The target is the Phd_YefM antitoxin of a type II toxin-antitoxin system from Arenicella.

Target sequence: MHTMERIDYLTAQEYLARTMRRVCETEQAITIDGAGKDQVVMLPVAQYELIRQCLVNSSLSDADSNVAKDSAKLVE

Starting minibinder sequence: MSQIEFLIELANKLKNEGLSPSEAERRIKRGEQIFEELMSKQDEKEISKFEIEIIPIGKHFVFVVRRKN

Computed backbone of the complex, before any changes:
Amino acid sequence: MHTMERIDYLTAQEYLARTMRRVCETEQAITIDGAGKDQVVMLPVAQYELIRQCLVNSSLSDADSNVAKDSAKLVE
Amino acid sequence: MSQIEFLIELANKLKNEGLSPSEAERRIKRGEQIFEELMSKQDEKEISKFEIEIIPIGKHFVFVVRRKN
Repeated sequence: MHTMERIDYLTAQEYLARTMRRVCETEQAITIDGAGKDQVVMLPVAQYELIRQCLVNSSLSDADSNVAKDSAKLVE
Repeated sequence: MSQIEFLIELANKLKNEGLSPSEAERRIKRGEQIFEELMSKQDEKEISKFEIEIIPIGKHFVFVVRRKN
């Protein structure tokens, strides 16, 4: 099980460019713990696009289910 | 938060409609303020090598990062 790396807000502020580079190079998300109310997750675009593709494929699976429903009608 | 739990939360946000337009604008501006604060000690030339997209999700923000080159 992978757990997300966590860094605090001040560390992220001091090393933001390095942190962004590391996220892109490792393709692993990190969490920035804020001192305030908000929490930030830095996510590599490759991982974000995979999530979006999963949502699109779910919609396409619904269309494929319509074809499967036609096959199921043969069983009367 | 585990990576699996985060991915599930993100997928739910993307599958379900987002905030109202006015609420979304307010949240995005807050996310931009946070990023501006984070970059305040950084060399802008180093930060400009990356692009980010700010996506508000519940109580969190997601900064989607890509290297420009």

Every structure and binding outcome described here came from prediction, not from measurement.

The first variant changed the binder's Phe63 to Glu. This residue, in the second strand, packed against target Val40 and Met42 while its backbone hydrogen-bonded to Val41 and Leu43. The substitution was predicted to destabilize the complex severely, and the starting design remained the parent sequence. Glutamate kept the backbone bonds but lost the packing, probably because a carboxylate is poorly suited to such a nonpolar surface.

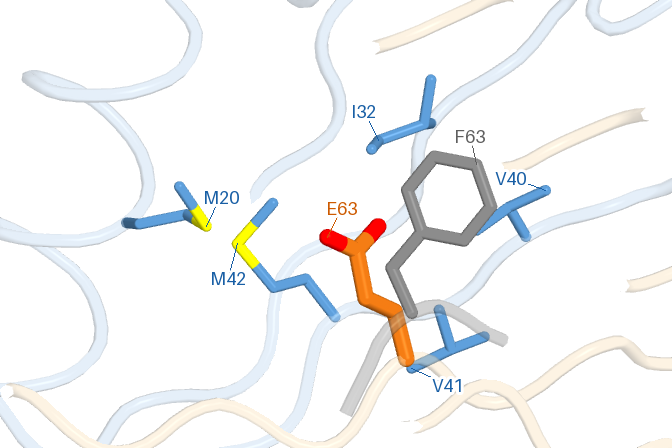
Phe63 to Glu near target Met20, Val40 and Met42, with the old side chain gray, the new one orange and target residues blue. Only one of the repeated predictions is pictured each time, with dashes for its possible hydrogen bonds; the text follows the consensus of the predictions, so the two can differ.

Next came Glu37 to Leu with Phe61 to Gly. Glu37, in the second helix, hydrogen-bonded to target Tyr9 and Gln13; Phe61, in the second strand, lay against target Asp38 and paired with the backbone of Gln39 and Val41. Predicted affinity was essentially unchanged. Leucine packed on target Tyr9 and Lys37, while glycine kept only the bond to Val41. Either the effects offset each other or neither mattered much.

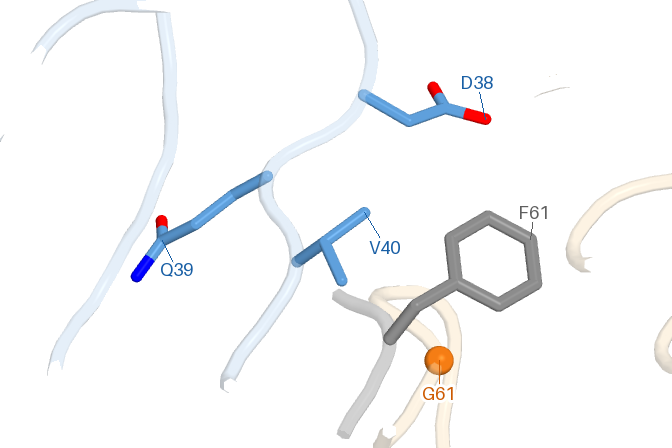
Phe61 to Gly beside target Asp38, Gln39 and Val40.

Four substitutions followed together: Leu7 to Val, Arg27 to Glu, Phe50 to Tyr and Val64 to Ile. On the target, Leu7 touched Gln47 and Ile51, Arg27 grazed Asp38, Phe50 covered Met20, Arg21 and Cys24, and Val64 met Val45 and Tyr48. The calculation showed no real preference, so the parent sequence stayed. The conservative replacements kept their partners and Ile64 added target Leu43, but Glu27 made no lasting contact and binder Phe61 lost its backbone pairing.

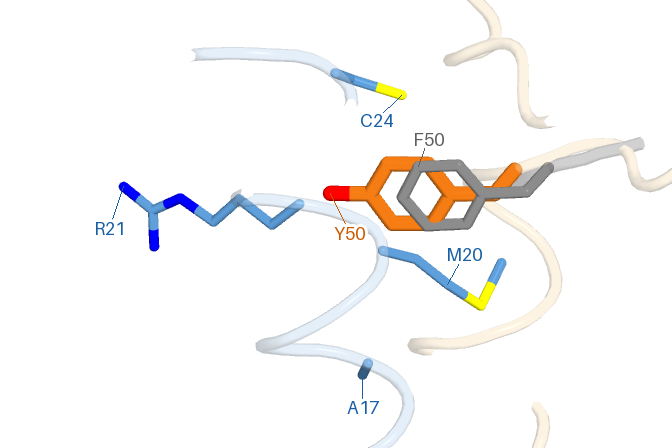
Phe50 to Tyr with target Ala17, Met20, Arg21 and Cys24.

Another variant combined Glu37 to Asp, at the contact with target Tyr9 and Gln13, and Phe61 to Leu, beside target Asp38. The pair was expected to enhance affinity and became the parent sequence. The shorter aspartate packed on Tyr9 and added a hydrogen bond to Gln13, while leucine preserved the packing and strand pairing of phenylalanine. A closer polar fit may have helped, although neither substitution was tested alone.

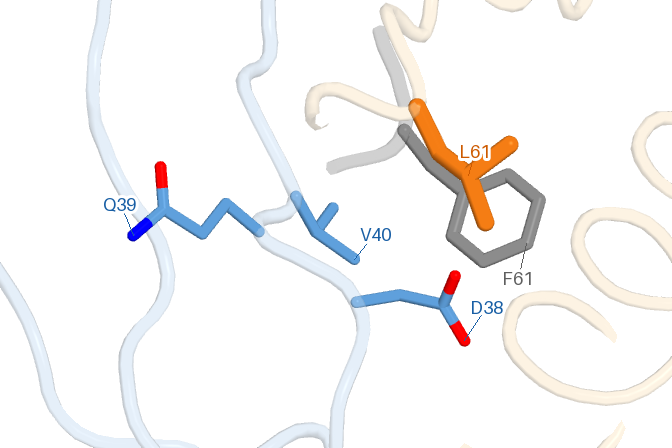
Phe61 to Leu next to target Asp38, Gln39 and Val40.

Leu14 to His, Lys15 to Glu, Leu38 to Arg and Val65 to Ile were then combined. Leu14 and Lys15, in the first helix, rested on target Leu55. Leu38 sat among target Tyr9, Ala12, Gln13 and Leu16, and Val65 against Met20, Cys24 and Met42. The result was a large predicted loss, and the variant was dropped. It could not be placed on the target with confidence, so its contacts were unknown. Putting polar or charged groups in place of two packed leucines was a plausible cause.

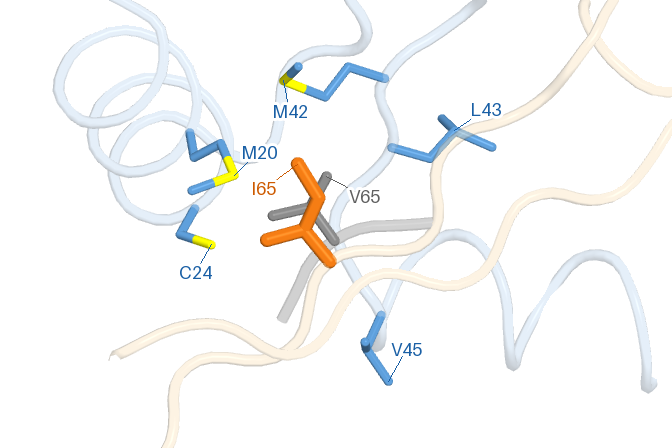
Val65 to Ile among target Met20, Cys24, Met42 and Val45.

Lys15 to Arg, made alone, altered a residue lying against target Leu55. The calculation treated it as neutral, and it was not retained. Arginine touched the same leucine, as might be expected of another long side chain with a nonpolar stem and a positive tip.

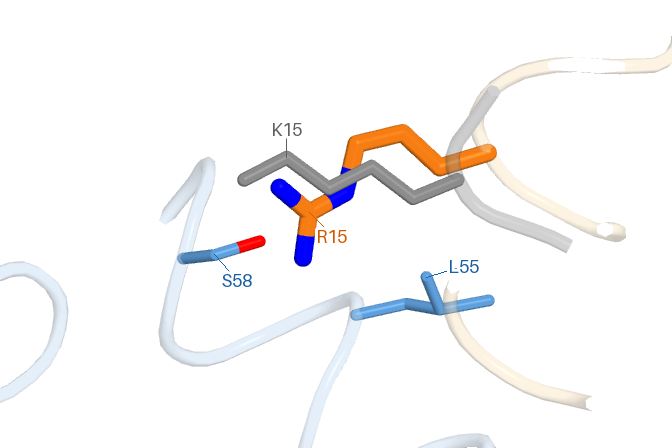
Lys15 to Arg near target Leu55 and Ser58.

Leu61 to Arg changed the strand residue that packed on target Asp38. This variant was disfavored by the calculation and set aside. Arginine formed a salt bridge with Asp38 and reached target Val40, but binder Ile34 lost its own contact with Val40, and packing by binder Asp37 and His60 also diminished. The salt bridge apparently did not repay the disturbance around it.

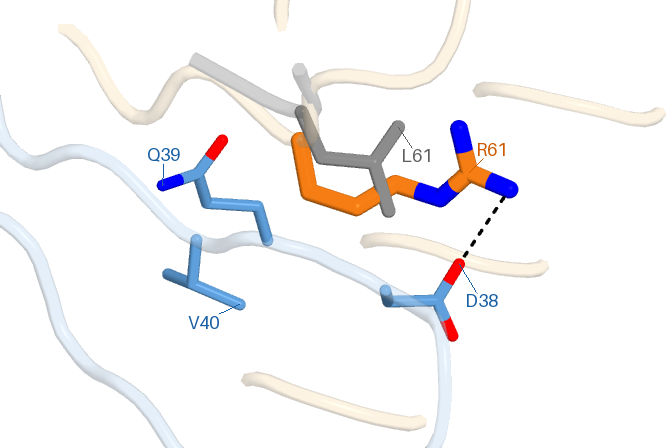
Leu61 to Arg with target Asp38, Gln39 and Val40.

Phe50 to Tyr was next examined by itself, where the first strand met target Met20, Arg21 and Cys24. Predicted stability barely moved, leaving the parent sequence in place. Tyrosine covered the same residues, suggesting that the ring did the work and the hydroxyl added little.

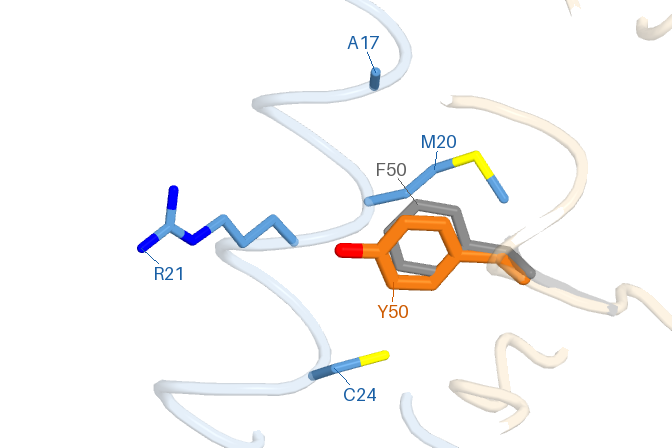
Phe50 to Tyr against target Met20, Arg21 and Cys24.

The following variant carried Leu10 to Tyr, Phe35 to Tyr, Gln42 to Met and Lys59 to Arg. Leu10 packed on target Ile51, and Phe35 on Leu16 and Met20. The loop residue Gln42 hydrogen-bonded to the target backbone at Gln13, Glu14 and Ala17, while Lys59 bonded backbone to backbone with Gln39. The set was expected to reduce affinity and was discarded. Tyr10 added target Tyr48 and Arg59 kept its bond, but Tyr35 hardly reached its partners. Met42 of the binder packed on target Leu16 and Ala17 without replacing the amide's hydrogen bonds. The changes at either 35 or 42 could have been responsible.

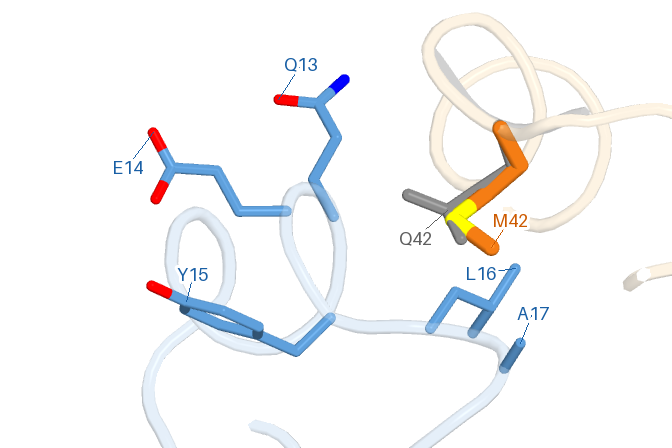
Gln42 to Met alongside target Gln13 through Ala17.

Phe6 to Ile, Phe50 to Tyr, Leu61 to Arg and Val62 to Ile were introduced together. On the target, Phe6 touched Met4 and Val41, Phe50 the patch around Met20, Leu61 Asp38, and Val62 Leu43. A predicted loss ruled out the combination. Existing packing at these positions survived and Ile6 added target Leu43, but the binder's N terminus lost contacts. Arg61 again bridged to Asp38, and its earlier result made it a likely contributor.

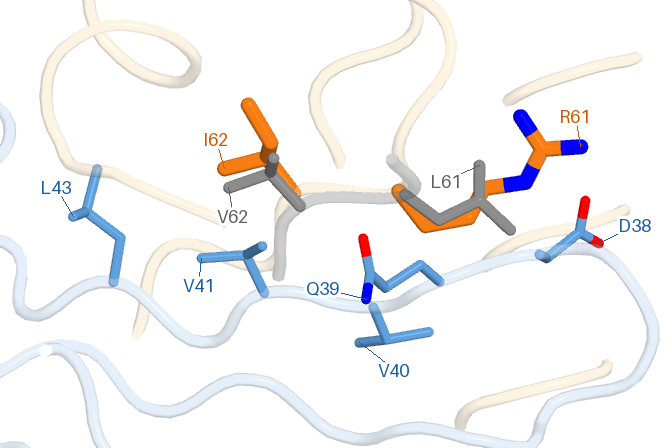
Leu61 to Arg and Val62 to Ile near target Asp38, Val40 and Leu43.

Leu14 to Val, Ile34 to Ala, Asp37 to Gly and Gln42 to Lys came next. Leu14 contacted target Leu55, Ile34 met Val40, Asp37 bonded to Tyr9 and Gln13, and Gln42 held the backbone near Gln13. These substitutions were predicted to destabilize the complex and were not kept. Valine still reached Leu55, but alanine left Val40, glycine offered only backbone bonds, and lysine found no stable partner. The cost may have been shared, since both packing and side-chain hydrogen bonds disappeared.

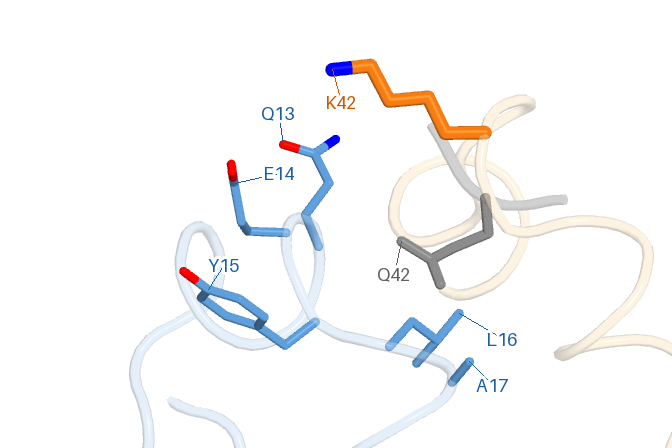
Gln42 to Lys beside target Gln13 through Ala17.

Lys41 to Arg altered a loop residue resting on target Gln13. Affinity was expected to stay about level, so lysine remained. Arginine gained a hydrogen bond to Gln13 and a salt bridge with target Glu14, but such interactions may yield little when water competes for them.

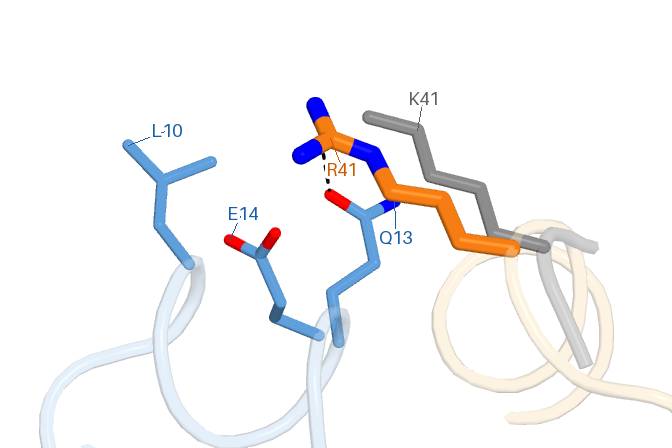
Lys41 to Arg near target Leu10, Gln13 and Glu14.

Lys41 to Arg was then paired with His60 to Phe. Lys41 lay on target Gln13, while His60 hydrogen-bonded to Gln39 and packed on it and Val41. Neither a gain nor a loss was predicted. Arginine repeated its new contacts, and phenylalanine kept the packing without the hydrogen bond, which therefore seemed dispensable.

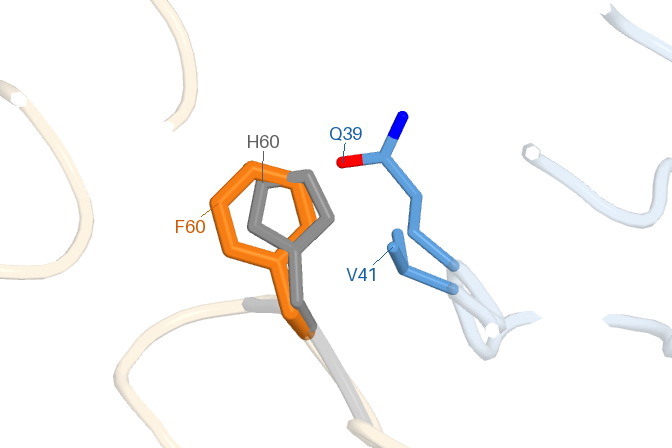
His60 to Phe against target Gln39 and Val41.

A further variant contained Leu7 to Tyr, Leu38 to Met, Glu46 to Leu and Leu61 to Tyr. Leu7 met target Gln47 and Ile51, Leu38 nestled among Tyr9, Ala12, Gln13 and Leu16, Glu46 brushed Ala17 and Arg21, and Leu61 touched Asp38. The calculation disfavored the group, and it was abandoned. Tyr7 lost target Gln47, and Met38 exchanged Ala12 and Gln13 for Ile32. Leu46 stayed peripheral and Tyr61 kept the old contacts. A poorer fit at 7 or 38 was possible, but could not be isolated.

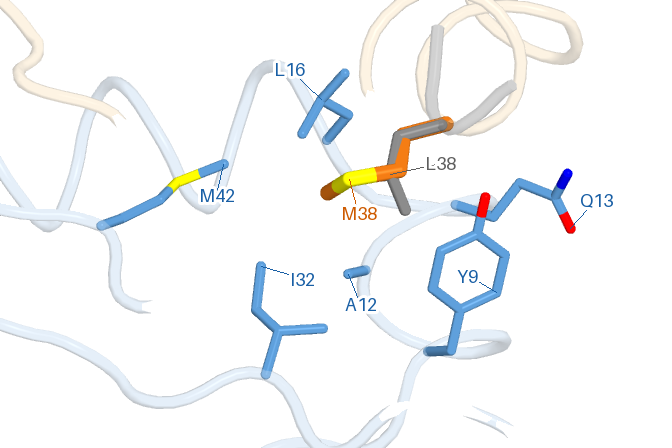
Leu38 to Met among target Tyr9, Ala12, Gln13, Leu16 and Ile32.

Phe63 to Met returned to the site over target Val40 and Met42. The calculation rated it on a par with the parent sequence, which was retained. Methionine preserved both the packing and the backbone bonds. Taken with the glutamate variant, this suggested a need for nonpolar bulk, though not necessarily a ring.

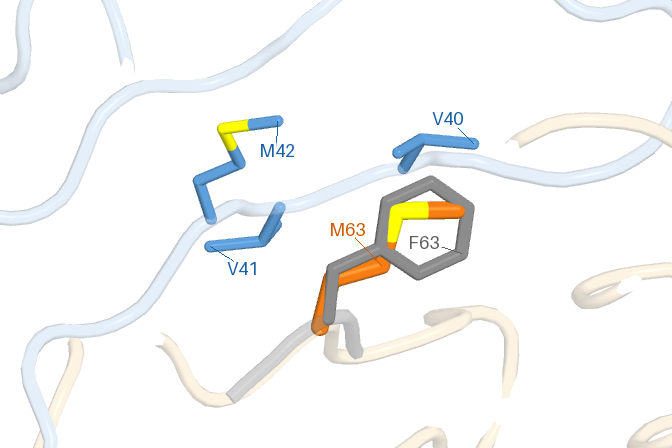
Phe63 to Met with target Val40, Val41 and Met42.

Asp37 to Thr and Lys59 to Arg changed the partners of target Tyr9 and Gln13, and of the Gln39 backbone, respectively. No appreciable change in affinity was predicted. Threonine gave up the side-chain hydrogen bonds but still packed on Tyr9, and arginine kept the backbone bond. Aspartate's polar contacts thus appeared not to be essential.

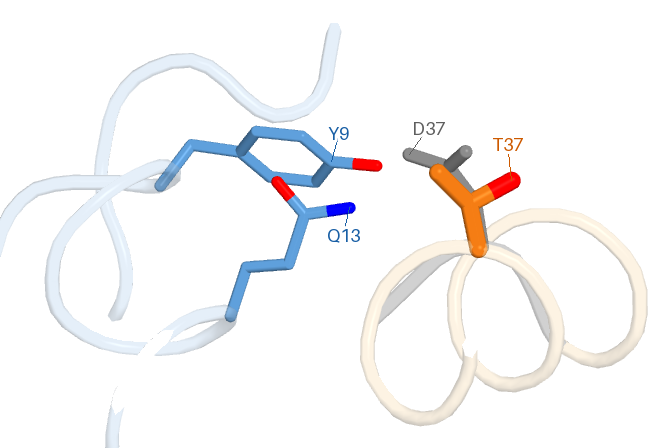
Asp37 to Thr near target Tyr9 and Gln13.

Asp37 to Gln lengthened the same side chain facing target Tyr9 and Gln13. This too was neutral in the calculation, and aspartate stayed. Glutamine hydrogen-bonded to Tyr9 and kept the backbone bond to Gln13, implying that no negative charge was required here.

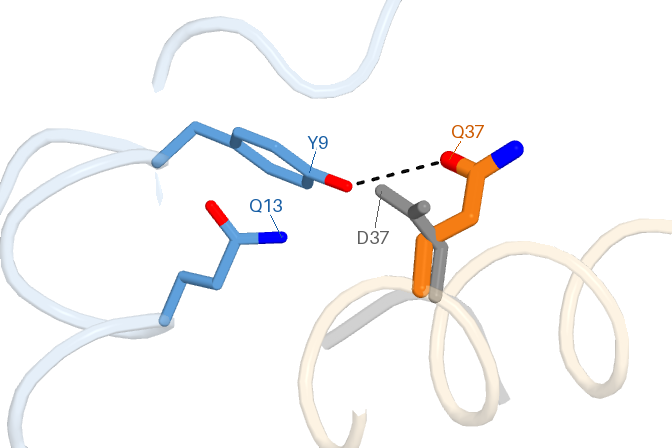
Asp37 to Gln beside target Tyr9 and Gln13.

Met1 to Gln changed the binder's first residue, whose backbone bonded to that of target Met4. The substitution was predicted to stabilize the complex and entered the parent sequence. Glutamine made the same backbone bond and nothing more, so the contacts did not explain the result.

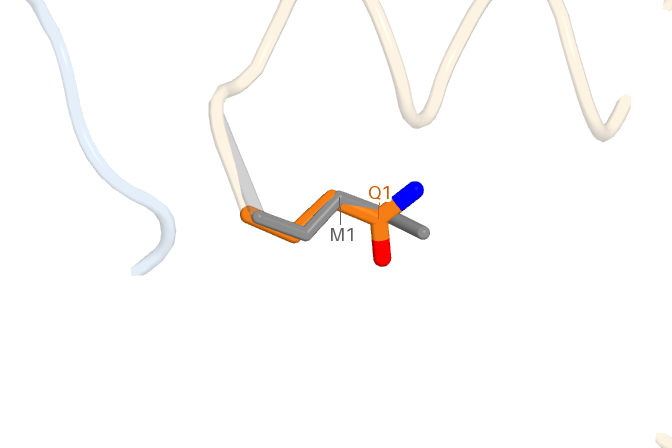
Met1 to Gln, with no target residue near enough to be drawn.

Ala11 to Val, Lys15 to Arg, Phe50 to Tyr and Lys59 to Gly were then made together. Ala11 scarcely reached target Ile51 and Leu55, Lys15 lay on Leu55, Phe50 covered Met20, Arg21 and Cys24, and Lys59 paired with the Gln39 backbone. The variant brought a predicted gain and was adopted. Valine packed on target Ile51 and Cys54, arginine added a hydrogen bond to Ser58, and tyrosine and glycine kept the earlier contacts. Because Arg15 and Tyr50 had each been neutral alone, fuller packing by Val11 or loop freedom from Gly59 may have mattered, though neither was isolated.

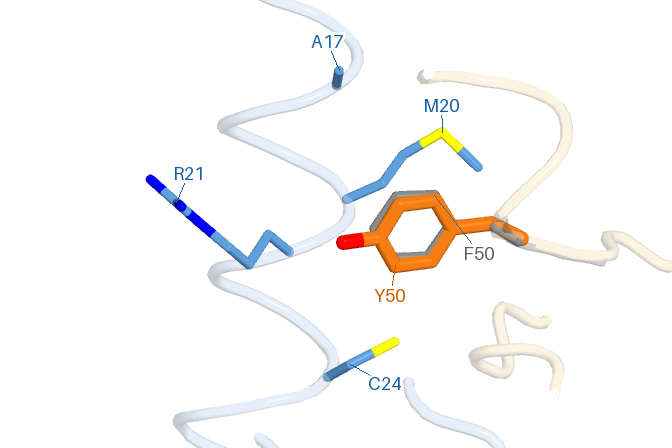
Phe50 to Tyr shown with target Ala17, Met20, Arg21 and Cys24.

This last variant was the best overall, strongly favored by the calculation over the starting design and with a confidently predicted interface. It carried Gln1, Val11, Arg15, Asp37, Tyr50, Gly59 and Leu61.

Final sequence: QSQIEFLIELVNKLRNEGLSPSEAERRIKRGEQIFEDLMSKQDEKEISKYEIEIIPIGGHLVFVVRRKN

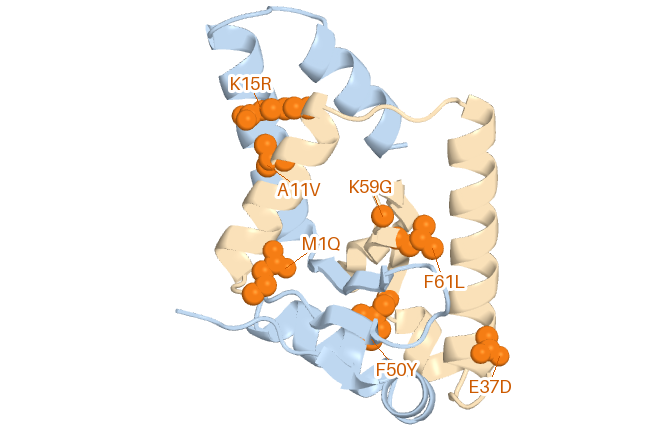
The final complex, with the target pale blue, the binder pale orange and side chains differing from the start as orange spheres.

For this target, the predictions favored a binder strand paired with target residues 39 to 45, with Phe or Met at binder position 63 over target Val40 and Met42. The best design also set nonpolar residues at 7, 10, 11 and 14 against the target helix bearing Ile51 and Leu55. Binder Phe35, Leu38, Val65 and an aromatic residue at 50 covered the surface around target Leu16 and Met20, while Gln42 bonded to the nearby backbone. Variants replacing Leu14, Phe35, Leu38 or Gln42 were all disfavored, although each carried other substitutions. Binder positions 15, 37, 41, 59 and 60 were more tolerant, and extra polar contacts at 41 brought no predicted benefit. The clearest things to avoid were a negative charge at 63 and arginine at 61, where leucine was preferred despite the neighboring target Asp38.